Interviewer: The binder covers a mostly helical surface of large ribosomal subunit protein uL29 from Chloroflexota, where aromatic and aliphatic side chains lie between charged ones.

The target sequence is: MKVQEVRSLDDQQIEEEIQKSYRELMSLRFKAATNQVTDTNEPNNVRKTLARLYTVKREREILGETNG

The starting minibinder, 85 residues long, is: SDREEIARLLKRLYRVATNPNPDIDEIISIARRLVPLLSKIVDDDDGRRLSRMLRRAEEIDDRSEKINALFEWILTMLDIIEKNR

Predicted structure:
């Protein structure tokens, strides 16, 4: 998910996408730990999405951004 | 054995943590069982890190922030386990 797409989400949607991204990353990491193929770009893409979500979340917390 | 118990707890943790509606209390219960077992087989620094991270996550009041901290704990634990293979 690109940063512009993340900025279009409201605060609840950002939190939902963070949770979804964690579940996806954990699924990939548990599979890697238990003898699955680990040579993919999929975990890195999820980590990038998670970082972008946290960036926007932290910005909104600092600015107190609310849209009525 | 400790190794067998760790494997059982990891399987259970995977199922619980990847559920769309995760049971936070069950995640914490499993993590509390894992910390002393993992501390026996990983570096002392890593064991203390896992214990400290779990304690900090348990202290968080906001449910959403607490579960995110628990997910970060799980990912760190998996990194530590892989490092000690």
């Amino acid at each position: 998910m690109k940063v512009q797409e993340v900025r279009s989400l409201d605060d609840q949607q950002i939190e939902e996408e963070i949770q979804k991204s964690y579940r996806e990353l954990m699924s990939l990491r548990f599979k890697a730990a238990t003898n699955q193929v680990t040579d993919t770009n999929e975990p890195n893409n999820v980590r990038k999405t998670l970082a972008r979500l946290y960036t926007v979340k932290r910005e909104r917390e600092i600015l107190g951004e609310t849209n009525g | 054995s400790d190794r067998e118990e760790i494997a059982r707890l990891l399987k259970r943790l995977y199922r619980v943590a990847t559920n769309p509606n995760p049971d936070i209390d069950e995640i914490i219960s499993i993590a509390r069982r894992l910390v002393p077992l993992l501390s026996k087989i990983v570096d002392d620094d890593d064991g203390r890190r896992l214990s400290r991270m779990l304690r900090r996550a348990e202290e968080i009041d906001d449910r959403s922030e607490k579960i995110n901290a628990l997910f970060e704990w799980i990912l760190t634990m998996l990194d530590i386990i892989e490092k000690n293979r």

How do they meet?

Designer: The binder's first helix lies against target Met26, Ser27 and Phe30. Its fourth helix runs from target Glu15 past Tyr22 and Met26 to Arg29 and Phe30. All structures and outcomes here are predictions, with no measurements behind them. Each mutant is built from, and compared with, the best design so far, the incumbent.

Interviewer: What does E82I do?

Designer: Predicted binding is essentially unchanged, so the starting design stays. In the fourth helix, binder Glu82 forms a salt bridge with target Arg29, whereas isoleucine rests against target Ala32 and Ala33. The nonpolar contact may roughly repay the lost charge pair.

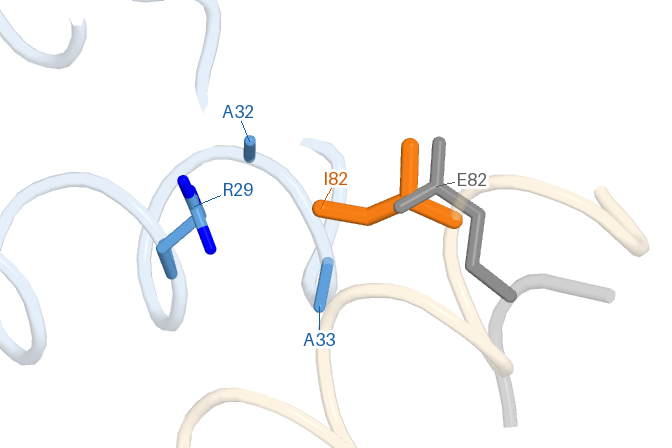
E82I is shown with the old side chain in gray, the new one in orange, and target Arg29, Ala32 and Ala33 in blue. In every panel, a dashed line is a polar contact in that particular model; the text goes by what most predictions agree on, which may be fewer bonds.

Interviewer: And L78N, a turn earlier?

Designer: It ranks far lower. Binder Leu78 lies against target Arg29 and Phe30, and with asparagine the binder cannot be placed reliably. There are no new contacts to interpret, but a polar amide probably suits that aromatic ring and the arginine's hydrocarbon stem poorly.

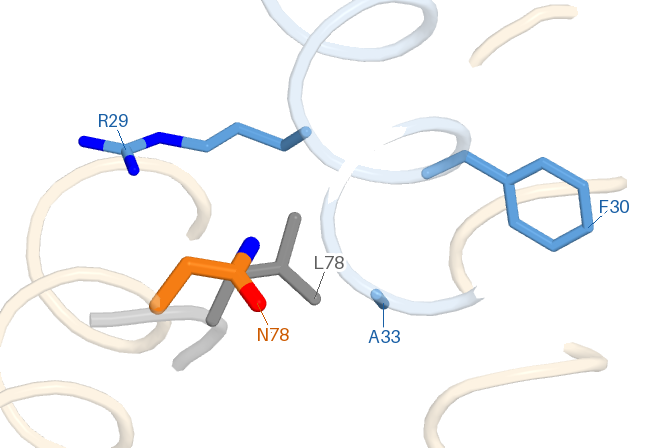
L78N is shown beside target Arg29, Phe30 and Ala33.

Interviewer: What about Y14W/N68Y/E82I?

Designer: This mutant is predicted to strengthen binding and becomes the incumbent. In the first helix, binder Trp14 keeps target Phe30 and trades Ser27 for Lys31. In the fourth, binder Tyr68 loses asparagine's hydrogen bond to target Tyr54, keeps the one to Glu15, and extends its contact beyond Tyr22 to Ile18 and Gln19. Binder Ile82 again meets the alanines. Elsewhere, binder Arg85 gains a hydrogen bond to target Asn35, while binder Glu65 loses its salt bridge to target Lys57. The tyrosine's broader coverage may help, but no edit can claim the gain alone.

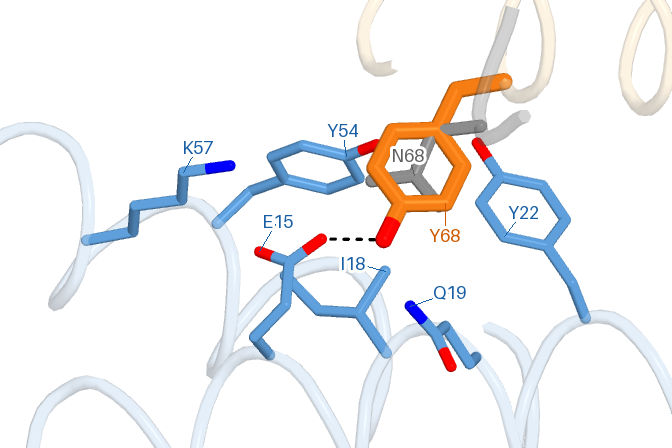
N68Y is shown with target Glu15, Ile18, Gln19, Tyr22 and Tyr54.

Interviewer: How does T18I/Y68K/F71Q fare?

Designer: Predicted binding is reduced. In the first helix, binder Thr18 touches target Met26, while isoleucine only grazes Arg23 and Ser27. Binder Lys68 gives up the tyrosine's contacts and approaches target Lys57, another positive charge. Binder Gln71 retains the phenylalanine's partners, target Tyr22 and Met26, and adds a hydrogen bond to Gln19. Repulsion and lost aromatic surface could outweigh that bond.

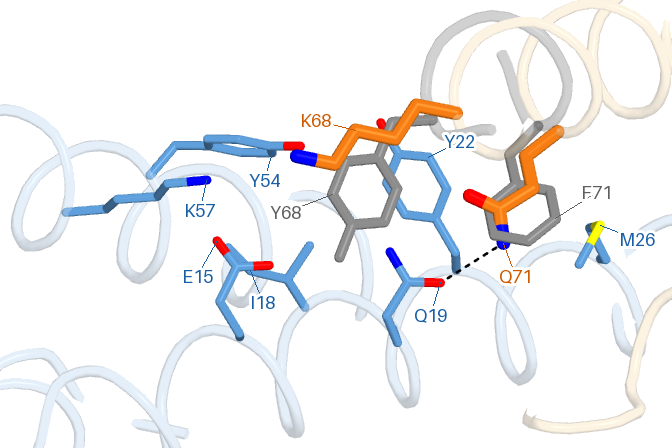
Y68K/F71Q is shown with target Gln19, Tyr22, Met26 and Lys57.

Interviewer: And W14F/Y68L/E72W?

Designer: The calculation strongly disfavors it. Binder Phe14 stays on target Phe30, exchanging Lys31 for Ser27. Binder Leu68 reaches target Ile18 and Tyr22 but loses Glu15 and Gln19. Binder Trp72 still touches target Tyr22, without the glutamate's hydrogen bond. Nonpolar contact may be a poor substitute for the hydrogen bonds at this end.

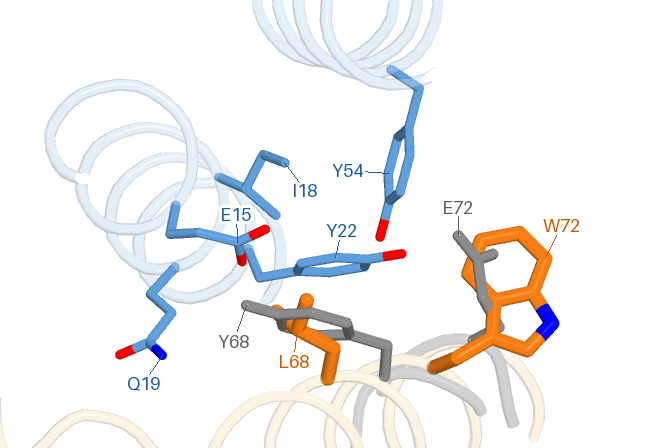
Y68L/E72W is shown near target Glu15, Ile18, Gln19 and Tyr22.

Interviewer: What happens with R85Q?

Designer: It ranks about level and is not kept. At the binder's tail, Arg85 hydrogen-bonds to target Asn35, in a loop. Glutamine bonds to the backbone of target Ala33 instead, apparently an even exchange.

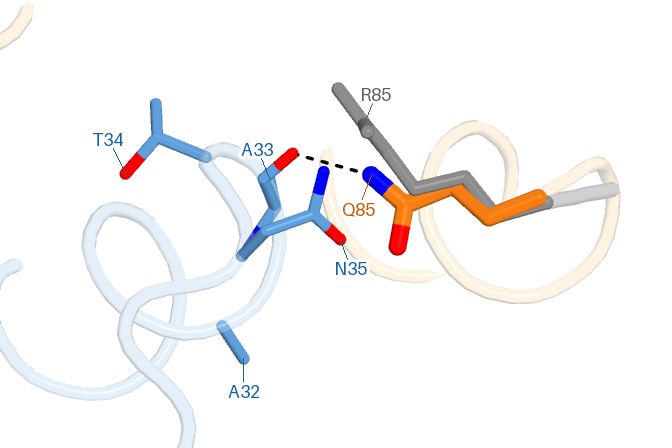
R85Q is shown beside target Ala32, Ala33, Thr34 and Asn35.

Interviewer: What of Y68M/F71W/R85M?

Designer: It is a poorer predicted binder. Binder Trp71 adds target Gln19 to Tyr22 and Met26. However, binder Met68 only brushes target Ile18 and Tyr54, and binder Met85 scarcely reaches the surface. The hydrogen bonds to target Glu15 and Asn35 disappear, and the larger ring seems unable to compensate.

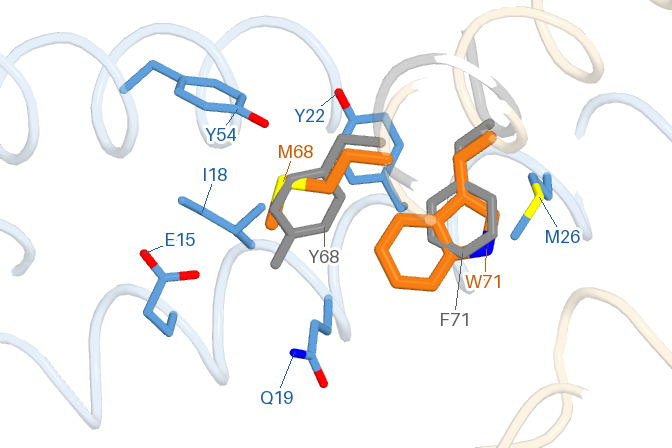
Y68M/F71W is shown with target Ile18, Gln19, Tyr22, Met26 and Tyr54.

Interviewer: How does A17K/R85H compare?

Designer: It is predicted to weaken binding greatly. In the first helix, binder Lys17 touches target Met26 just as alanine does. Binder His85 loses target Asn35 and finds no lasting partner, and binder Trp14 leaves target Lys31. A long, charged side chain may be costly against methionine, though its effect cannot be separated from the tail edit.

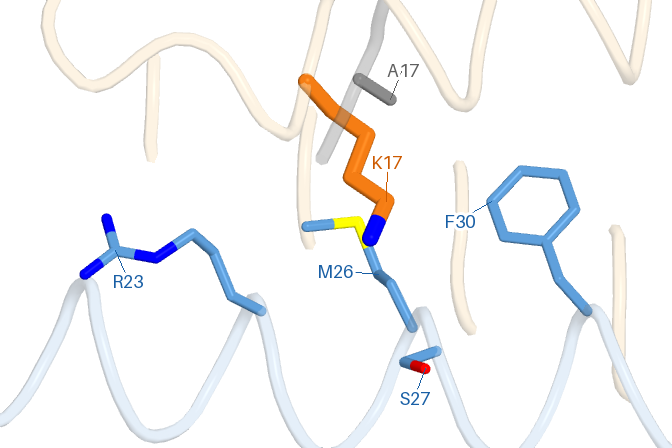
A17K is shown near target Arg23, Met26, Ser27 and Phe30.

Interviewer: And L75I?

Designer: It ranks higher and is carried forward. In the middle of the fourth helix, binder Ile75 keeps the leucine's contacts with target Tyr22, Leu25 and Met26 but releases Arg29. Binder Asp79 also stops leaning on target Arg29 and gains a salt bridge to Arg47. Branching nearer the backbone may fit this nonpolar patch better, or leave room for that charge pair.

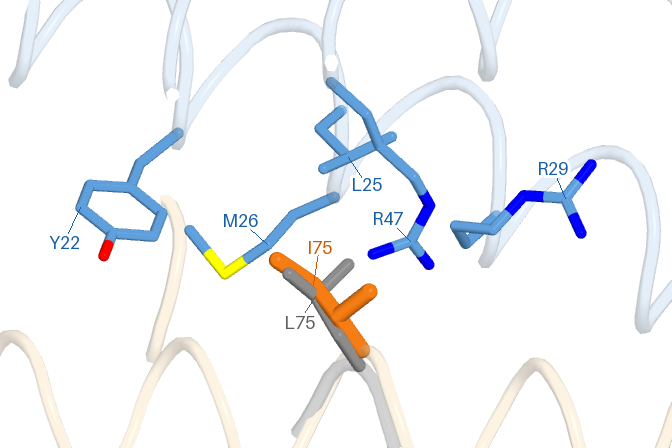
L75I is shown with target Tyr22, Leu25, Met26, Arg29 and Arg47.

Interviewer: What does F71Y/I75K do?

Designer: Predicted binding is sharply reduced. Binder Lys75 abandons the nonpolar patch and lies against target Arg29, where like charges probably repel. Binder Tyr71 keeps target Met26 but loses Tyr22. The disturbance extends to binder Tyr68, which loses target Ile18, Gln19 and its hydrogen bond to Glu15.

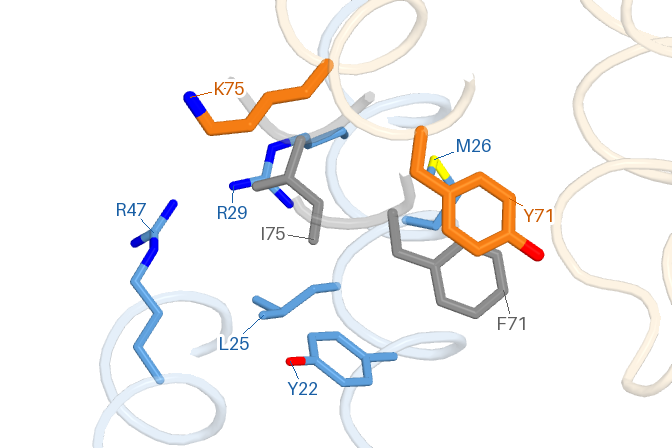
F71Y/I75K is shown beside target Tyr22, Leu25, Met26 and Arg29.

Interviewer: How about W14Y/F71V/I81N?

Designer: It is a far poorer predicted binder. In the incumbent, Trp14 covers target Phe30 and Lys31, binder Phe71 covers target Tyr22 and Met26, and binder Ile81 skims target Ala33. The mutant has no dependable bound arrangement, so contacts cannot explain the result, although both helices lose nonpolar surface.

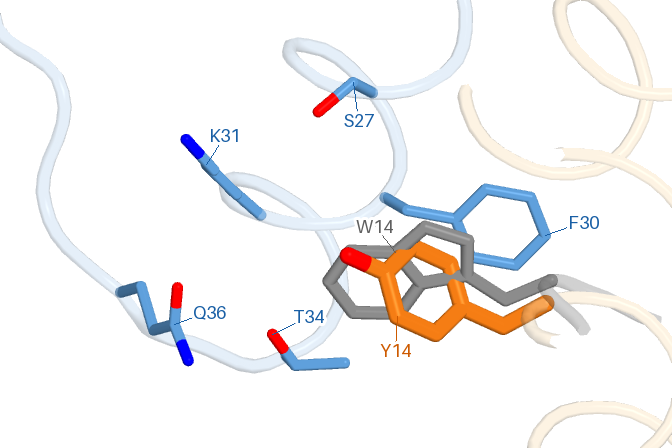
W14Y is shown near target Ser27, Phe30 and Lys31.

Interviewer: And W14E/F71V?

Designer: That ranks lower. Binder Glu14 retains target Phe30 but loses Lys31, and binder Val71 still reaches target Tyr22 and Met26. The partners change little, so the cost may come from smaller side chains burying less surface, or from placing a carboxylate beside a nonpolar ring.

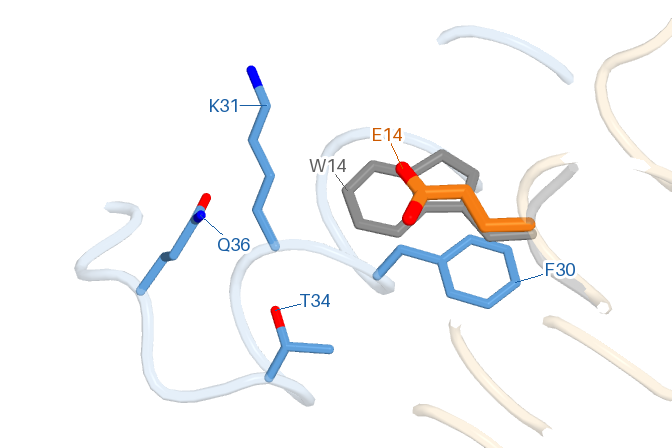
W14E is shown with target Phe30, Lys31, Thr34 and Gln36.

Interviewer: Where does S64N/Y68F/F71L rank?

Designer: Far lower than the incumbent. Early in the fourth helix, binder Ser64 only grazes target Glu15, binder Tyr68 hydrogen-bonds to it, and binder Phe71 sits on target Tyr22 and Met26. The edits remove the tyrosine's hydroxyl and the neighboring ring. Either could matter, but the mutant's placement is too uncertain to tell.

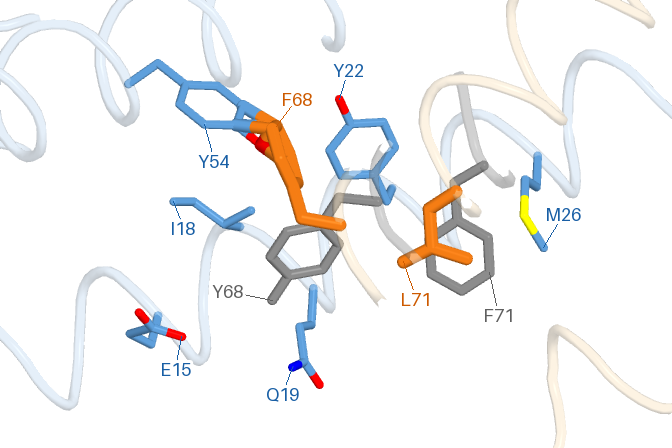
Y68F/F71L is shown beside target Glu15, Gln19, Tyr22 and Met26.

Interviewer: What happens with E72H/I74W/I82F?

Designer: It is heavily disfavored by the calculation. These fourth-helix edits replace the glutamate bonded to target Tyr22, the isoleucine against target Met26 and Phe30, and the isoleucine now against target Arg29, Ala32 and Ala33. No trustworthy complex emerges, so crowding by the larger rings is only a guess.

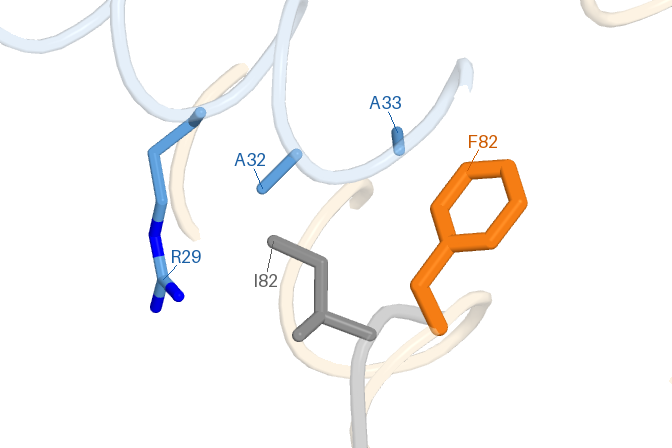
I82F is shown with target Arg29, Ala32 and Ala33.

Interviewer: And Y68L/R85F?

Designer: Predicted binding is greatly reduced. Binder Leu68 keeps only target Tyr22, losing Ile18, Gln19 and the bond to Glu15. Binder Arg85 hydrogen-bonds to target Asn35 and the Ala32 backbone, whereas phenylalanine makes no stable contact. Losing polar attachments at both ends of the interface is a plausible cause.

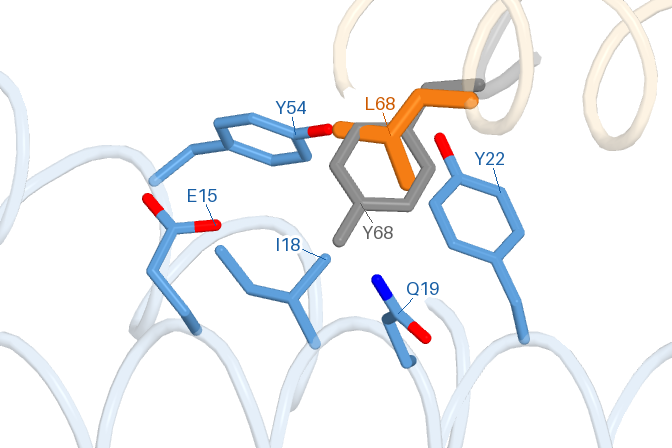
Y68L is shown near target Glu15, Ile18, Gln19 and Tyr22.

Interviewer: What about W14M/R85Q?

Designer: Predicted binding is improved, and both edits are kept. Binder Met14 gives up target Lys31 and spans Met26 and Phe30, while binder Leu13 and Ile74 lose contact with that ring. Binder Gln85 replaces the arginine's hydrogen bonds with one to the target Ala33 backbone. R85Q alone makes little difference in an earlier incumbent, which hints that the flexible methionine helps, but the backgrounds differ and the edits may cooperate.

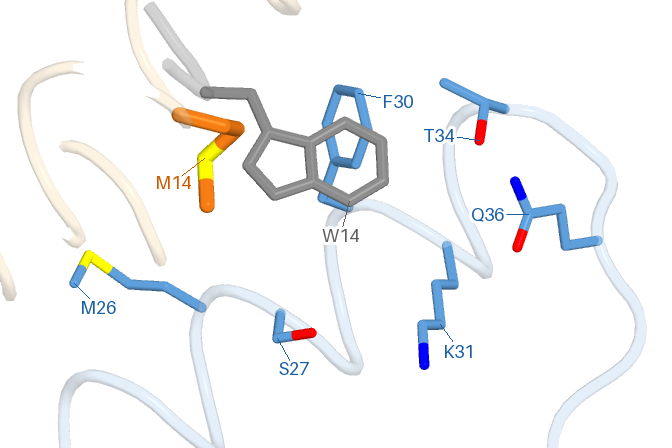
W14M is shown with target Met26, Ser27, Phe30 and Lys31.

Interviewer: Which design is best overall?

Designer: The one carrying Y14M/N68Y/L75I/E82I/R85Q relative to the start. It ranks far higher than the starting design, and its interface is predicted with confidence.

Its sequence is: SDREEIARLLKRLMRVATNPNPDIDEIISIARRLVPLLSKIVDDDDGRRLSRMLRRAEEIDDRSEKIYALFEWIITMLDIIIKNQ

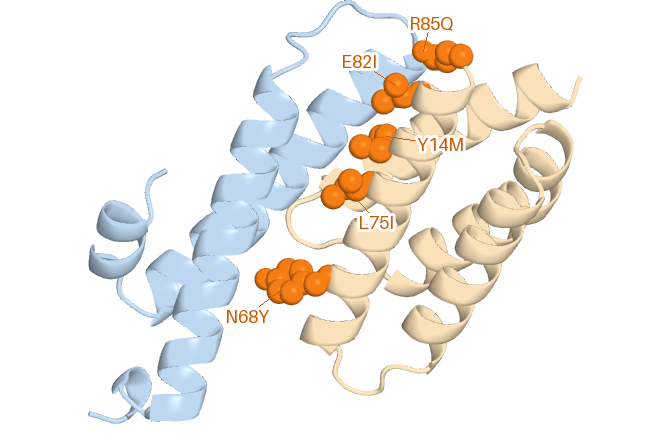
The whole complex is shown with the target in pale blue, the binder in pale orange, and side chains that differ from the start as orange spheres.

Interviewer: What does this target want from a binder?

Designer: The predictions favor a nonpolar center over target Tyr22, Leu25, Met26 and Phe30. The binder supplies flexible Met14, small Ala17, aromatic Phe71, and aliphatic Ile74, Ile75 and Leu78. Single edits support isoleucine over leucine at 75 and leucine over asparagine at 78; the other preferences are inferred from combined edits.

Around that center, they favor matched polar partners. Binder Tyr68 offers a broad ring and hydrogen bonds to target Glu15 and Gln19, binder Glu72 bonds to target Tyr22, and binder Asp79 pairs with target Arg29 and Arg47. The binder's far end allows some choice, with glutamate or isoleucine at 82 and arginine or glutamine at 85.

The calculation disfavors asparagine at binder position 78, along with combinations that put lysine at 17, 68 or 75, replace Tyr68 or Phe71, or add rings at 72, 74 and 82. What it favors is close nonpolar contact in the middle with the surrounding hydrogen bonds intact.